Mutating a minibinder against a DUF1311 domain-containing protein

The target is a DUF1311 domain-containing protein from an Alphaproteobacteria bacterium.

Target sequence: MKRPSRLFFAGLAAALVASPLASAQTAEDCGNLPGTSTTHDLDLCYDRVYQRADAELNTVYRQLTDRLADPSERELLQQAEEVWVQYRDKECAFETAGTREGTIHPIEVSICLTAKTQAHIEELQQQLNCPDGDPTCMHHKKEGGG

Starting binder, 64 residues: MEITENMTVEEFEEFIKEKGPAAFIVALLENRKKLLKTEKGRKVYAKFIRLLDENDKNGDLSSI

Predicted starting complex, target first:
């Protein structure tokens, strides 16, 4: 009873409408908010940019862990990532400490977190996208069957 | 109105009146690296952070 026979009717309608609107809604430029926008609106905008970067990091991290066949290598990656998350949070707290009590602070924190997260995504993508035959890319060799 | 190390408080007030505080914050952040290169730019950056903070206590930056 959780899966009624009307399933095919809903699938048809969703396929025609969702794709273009979803793509358009993911592009956000916090510099182009309307002139009536508040500082709170700006805070939310930069937070969304950070949340998108964080979600992308989680995606790349999952892709990399899925390619590692050896459980001990997966554990090393997980431990490194846990320390990196703490590093990111503490470093951004230090870098933004000068505005800690002020209007711009949450925006500066979001910008700092976004920048650190994007740089880390690039580091993980280098591992994910290593060329064939590179000895530093053990996960690629294992998945490709050599 | 571009934010430079030569920006005055009067120009800040005109910017806020004309475009609002959110637009000013965006412009300030976009110019942060350039402003922080010189002592004069660092003073300008710190001054406008303080002015924004003072007006945020009242919850309305339009009065800056």
């Amino acid at each position: 009873m959780k899966r009624p026979s009307r399933l095919f009717f809903a699938g048809l309608a969703a396929a025609l409408v969702a794709s273009p609107l979803a793509s358009a809604q993911t592009a956000e430029d916090c510099g182009n908010l309307p002139g009536t926008s508040t500082t709170h609106d700006l805070d939310l905008c930069y937070d969304r940019v950070y949340q998108r970067a964080d979600a992308e990091l989680n995606t790349v991290y999952r892709q990399l862990t899925d390619r590692l066949a050896d459980p001990s290598e997966r554990e090393l990656l997980q431990q490194a990532e846990e320390v990196w998350v703490q590093y990111r949070d503490k470093e951004c707290a230090f870098e933004t400490a000068g505005t800690r009590e002020g209007t711009i602070h949450p925006i500066e924190v979001s910008i700092c977190l976004t920048a650190k997260t994007q740089a880390h995504i690039e580091e993980l993508q280098q591992q994910l996208n290593c060329p064939d035959g590179d000895p530093t890319c053990m996960h690629h060799k294992k998945e490709g069957g050599g | 109105m571009e934010i430079t190390e030569n920006m005055t408080v009067e120009e800040f007030e005109e910017f806020i009146k004309e475009k609002g505080p959110a637009a000013f914050i965006v412009a300030l952040l976009e110019n942060r690296k350039k402003l922080l290169k010189t002592e004069k730019g660092r003073k300008v950056y710190a001054k406008f952070i303080r002015l924004l903070d003072e007006n945020d206590k009242n919850g309305d930056l339009s009065s800056i």

The structures and binding effects described here may be plausible, but all are computed and none has been measured.

The first candidate, D53->F/D56->E, is computed to be unfavorable, so the starting design remains the baseline. In the binder's third helix, D53 hydrogen bonds to the side chain and backbone of target T103, and D56 also bonds to that threonine. The mutant cannot be placed reliably on the target. Phenylalanine has no way to make those bonds and glutamate holds its carboxylate farther out, so either mutation could be responsible.

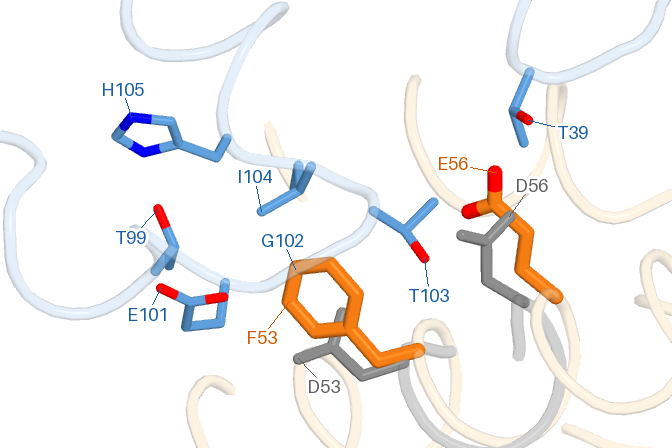
D53->F/D56->E laid onto the earlier design's pose near target T39, G102, T103 and I104, with old side chains gray, new ones orange and target residues blue. Each close-up shows one of several predicted models, with close polar atoms joined by dashes; only those that persist from model to model count as bonds in the text.

With L29->R, predicted affinity falls. L29, on the binder's second helix, rests against target I104 and I111, and the arginine version has no dependable bound structure. Target E108 is close enough to look like a salt bridge partner, but the likely cost of putting a charge among isoleucines seems to outweigh that opportunity.

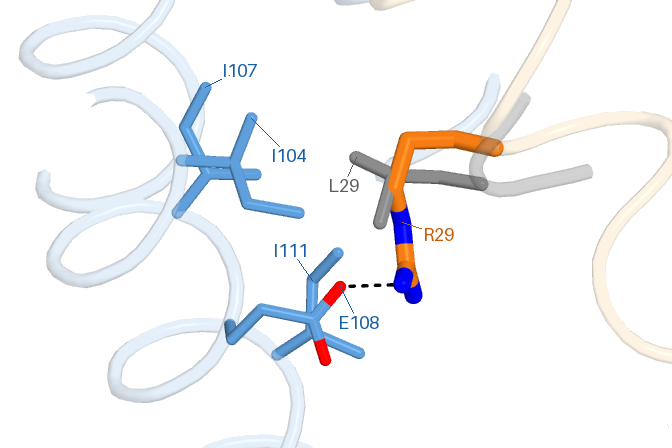
L29->R beside target I104, I107, E108 and I111.

A22->D is expected to hurt. This second-helix alanine only grazes target S37, T38 and L42, yet replacing it leaves the binding mode uncertain. A lightly touching residue can still occupy a tight spot, and aspartate may be too large or too polar to sit beside the target's leucine.

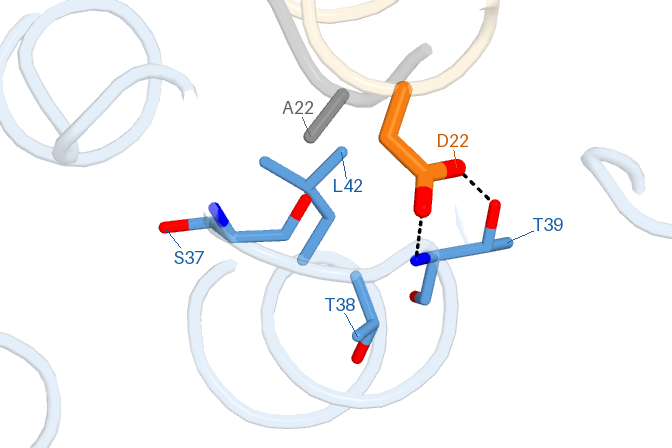
A22->D with target S37, T38, T39 and L42.

I25->H/V26->I is predicted to be severely damaging. Both positions lie on the second helix, where I25 nestles among target T39, L42, I104 and I107, and V26 meets target G31 and L42. No convincing complex emerges for the mutant. Histidine brings a polar ring into a largely greasy site, while isoleucine adds bulk against a glycine, where the two chains probably approach closely. Their separate effects are unknown.

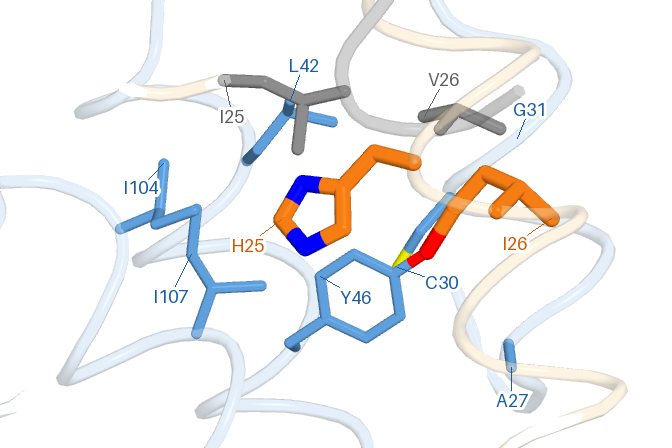
I25->H/V26->I among target G31, L42, Y46, I104 and I107.

The candidate I25->Y/D53->E is inferior by the score, and the starting design stays in place. It alters both the hydrophobic contact around target L42 and I104 and the hydrogen bonds to target T103, and its position on the target is unresolved. Tyrosine may overfill the space that isoleucine occupied, or glutamate may overshoot the threonine.

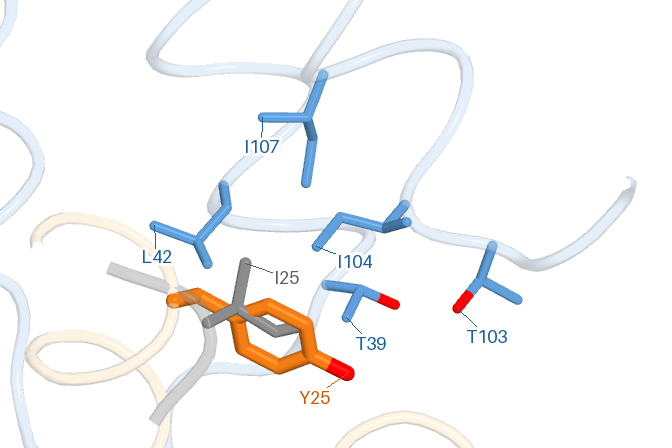
I25->Y next to target T39, L42, T103, I104 and I107.

Predicted affinity rises sharply with I49->A, which becomes the baseline. I49, on the third helix, leaned on target I104, whereas the alanine just brushes that residue and target T99. The gains appear elsewhere in the binder. Y45, already hydrogen bonded to target E108, now lies against both I104 and E108, and R32 adds a hydrogen bond to the backbone of target E95. One reading is that the isoleucine acted as a wedge, and trimming it lets its neighbors settle onto the target.

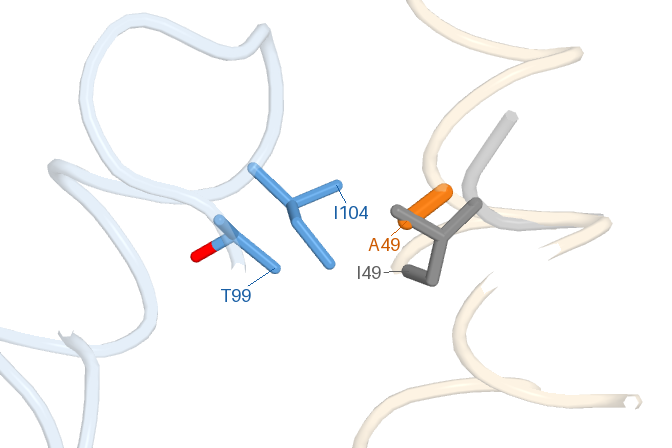
I49->A facing target T99 and I104.

D53->E, this time alone, is computed to be strongly unfavorable. The aspartate's bonds to the side chain and backbone of target T103 give way to a complex that cannot be modelled with confidence. Charge is unchanged and the side chain is only one methylene longer, which suggests that this site depends on exactly where the carboxylate lands.

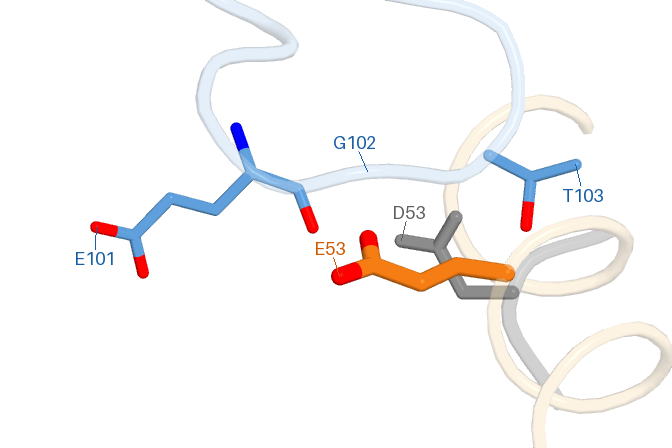
D53->E laid onto the earlier design's pose beside target E101, G102 and T103.

D53->G is expected to hurt badly. Glycine removes the side chain that held target T103, and again no reliable arrangement is found. Its flexibility may also weaken the third helix. Together with the glutamate result, this implies that the position needs a hydrogen bond acceptor at the reach aspartate provides.

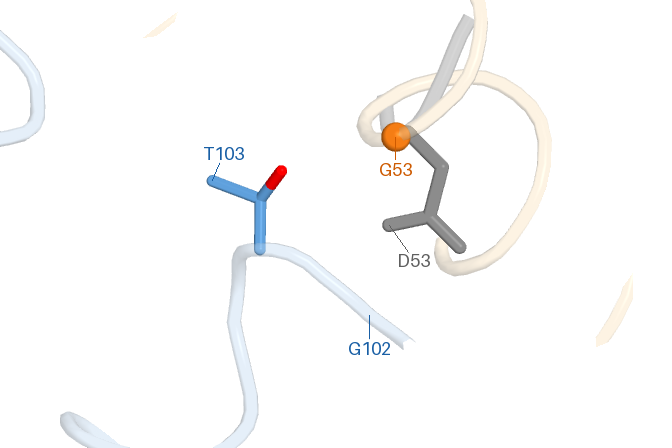
D53->G near target G102 and T103.

A23->P is predicted to be advantageous and joins I49->A in the baseline. Neither alanine nor proline keeps a steady contact with the target in this comparison, though binder D53 now sits against target G102. The contacts do little to explain the gain. Proline can be comfortable near the beginning of a helix, so it may steady this end of the second helix.

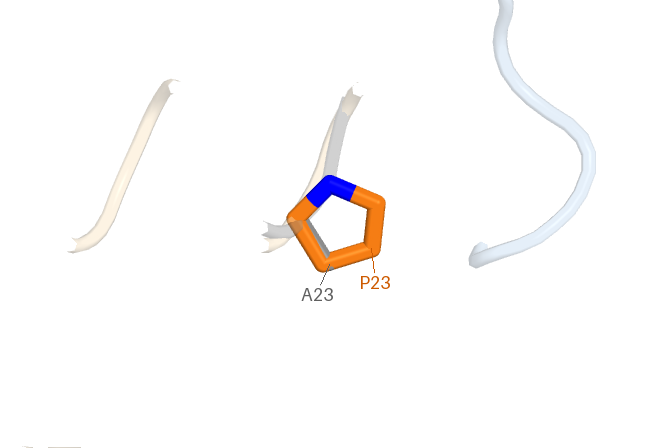
A23->P, with no target residue close enough to be drawn.

For A22->H, predicted affinity falls steeply. In the current baseline the alanine rests on target L42. Histidine keeps that contact and also reaches target S37, but the binder shifts on the target. The ring probably fits only by displacing the rest of the interface. As with aspartate, a larger and more polar residue fares worse here than alanine.

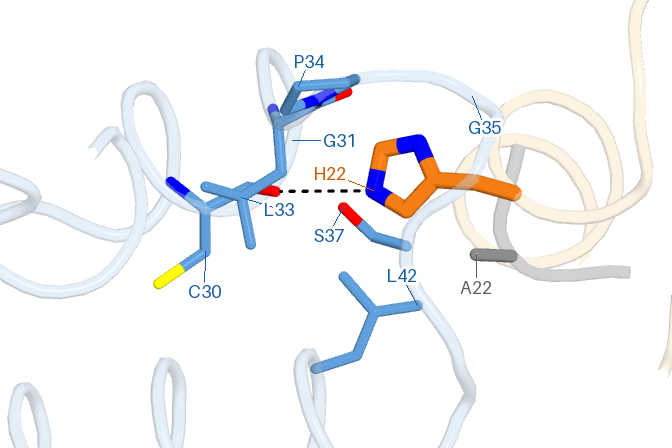
A22->H among target G31, G35, S37 and L42.

D53->P/L61->N is far inferior by the score. D53 had been touching target G102 and bonding to T103, while L61, farther along the third helix, had no lasting target contact. The mutant's placement is uncertain. Proline cannot replace the carboxylate and tends to disrupt the middle of a helix, making it the likelier cause, although the asparagine may contribute.

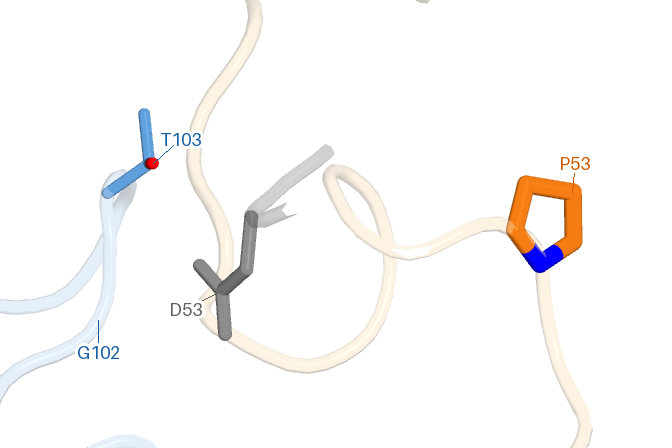
D53->P laid onto the earlier design's pose by target G102 and T103.

E13->K/L52->I is predicted to be tolerated, with no clear gain, and is not kept. Position 13, on the first helix, stays out of the interface with either charge. On the third helix, L52 only skimmed target T103 and I104, while isoleucine makes firmer contact with I104. Binder A22, P23 and R32 also come to rest against target S37, G35 and E108, respectively. These extra contacts do not add up to a better prediction.

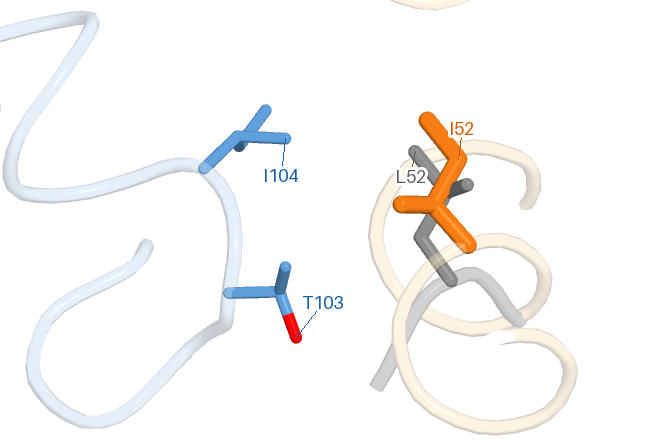
L52->I beside target T103 and I104.

P21->I leaves predicted affinity about where it was, and the baseline holds. The second-helix proline lightly touched target T39, and isoleucine is similarly loose against target G35 and S37. Binder A22, P23 and R32 gain the same contacts as in the previous candidate, while D53 loses its contact with target G102. Position 21 appears to lie at the rim, with room for either side chain.

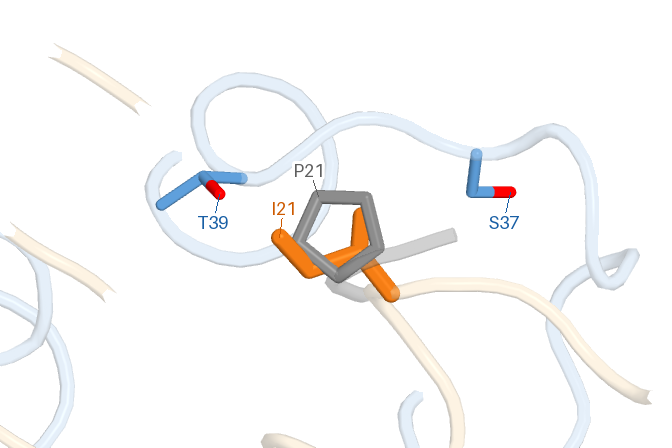
P21->I near target S37 and T39.

Combining the two as P21->I/L52->I is computed to be favorable, and both mutations enter the baseline. I21 remains peripheral, skimming target S37 and T39, and I52 sits against target I104, a natural partner for its branched hydrocarbon. Binder A22 gains contact with target S37, and D56 forms a new hydrogen bond to target T39. Neither mutation helped in its earlier setting, so the credit belongs to the pair. Two small adjustments may together seat the binder better around T39.

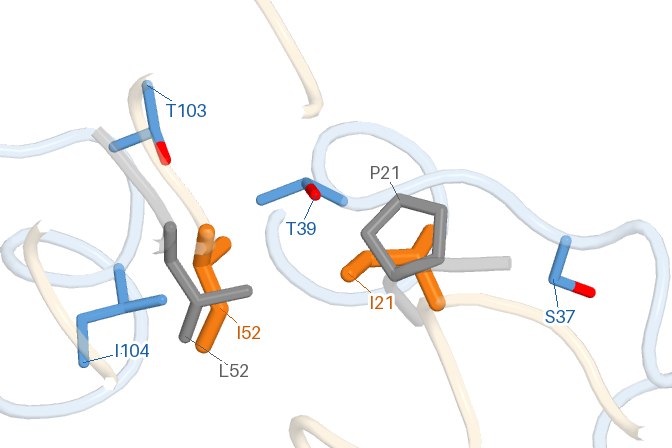
P21->I/L52->I with target S37, T39, T103 and I104.

V9->I is computed to be neutral and is left out. This first-helix position has no steady contact with the target as valine or isoleucine. One extra carbon away from the binding surface apparently gives the interface nothing to use.

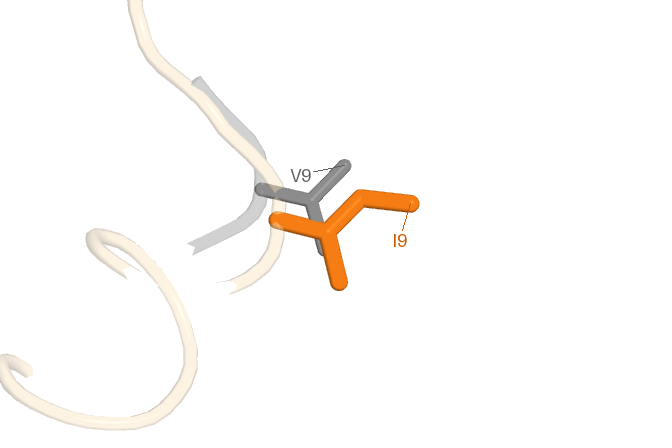
V9->I, with no target residue near enough to be shown.

N31->K is expected to make little difference, so the asparagine stays. Although it belongs to the second helix, which supplies much of the interface, position 31 does not engage the target before or after the mutation. Binder I21 picks up a contact with target T38, without a clear predicted benefit.

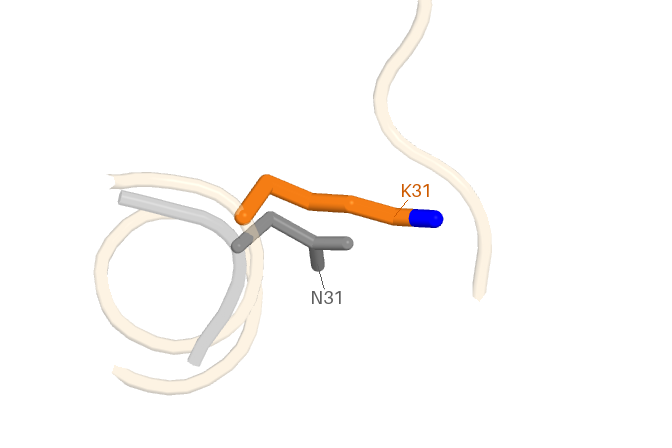
N31->K, with no target residue within drawing range.

L29->R/I52->L is predicted to be highly damaging and is not adopted. In the baseline, L29 lies against target I107 and I111, and I52 against target I104. The mutant yields no trustworthy complex. Restoring leucine at 52 may undo some of the earlier paired gain, but arginine is the stronger suspect because it was already unfavorable alone, presumably by bringing charge onto the same hydrophobic patch.

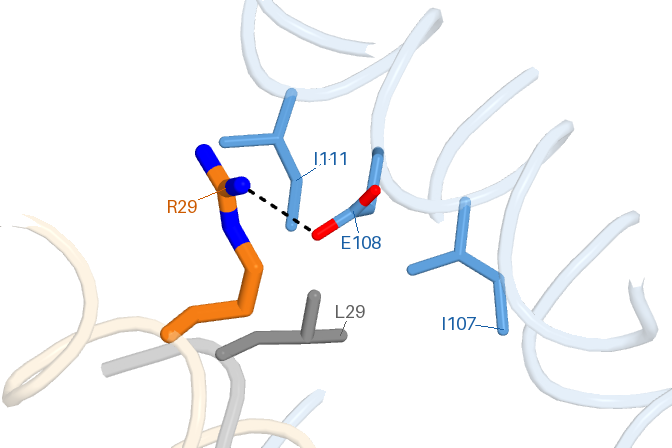
L29->R next to target I107, E108 and I111.

The best design overall carries P21->I/A23->P/I49->A/L52->I. It is far superior to the starting binder by the score, and its interface is predicted with confidence.

Final binder: MEITENMTVEEFEEFIKEKGIAPFIVALLENRKKLLKTEKGRKVYAKFARLIDENDKNGDLSSI

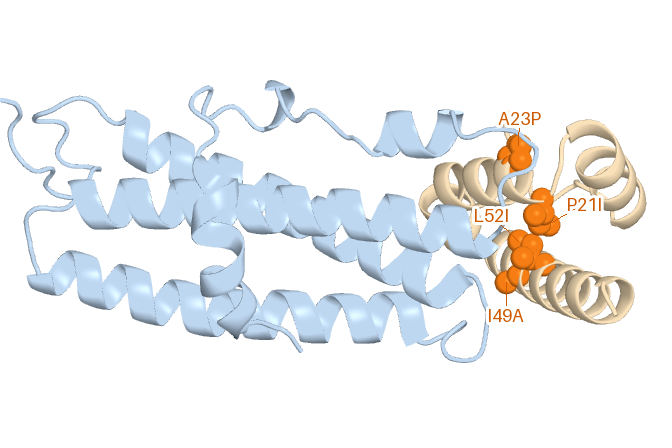
The whole final complex, with the target pale blue, the binder pale orange and side chains that differ from the start as orange spheres.

For this target, the predictions favor modestly sized nonpolar side chains over the patch formed by its L42, I104, I107 and I111. On the binder's second helix, I25 covers target T39, L42 and I104, V26 meets target G31 and L42, and L29 covers target I107 and I111. On the third helix, Y45, A49 and I52 gather around target I104. Small residues are preferred in two places, with alanine at binder position 22 beside target S37 and L42, and at 49, where shrinking the side chain brings a large predicted gain. Proline is favored at binder position 23, which ends up against target G35, and isoleucine at 21 and 52 is favored as a pair.

Polar contacts border this patch. Binder R32 forms a salt bridge with target E108 and a hydrogen bond to the backbone of target E95, and Y45 also bonds to E108, though neither binder residue was mutated. Binder D53 holds the side chain and backbone of target T103, and D56 links target T103 and T39. Aspartate is the clear preference at 53, since every candidate that replaces it scores worse, even with glutamate.

The predictions argue against arginine at binder position 29, larger polar residues at 22 and a return to isoleucine at 49. Aromatic rings at 25 also look risky, although they were tried only alongside other mutations. The changes tried away from the interface, at binder positions 9, 13 and 31, offer no clear predicted benefit.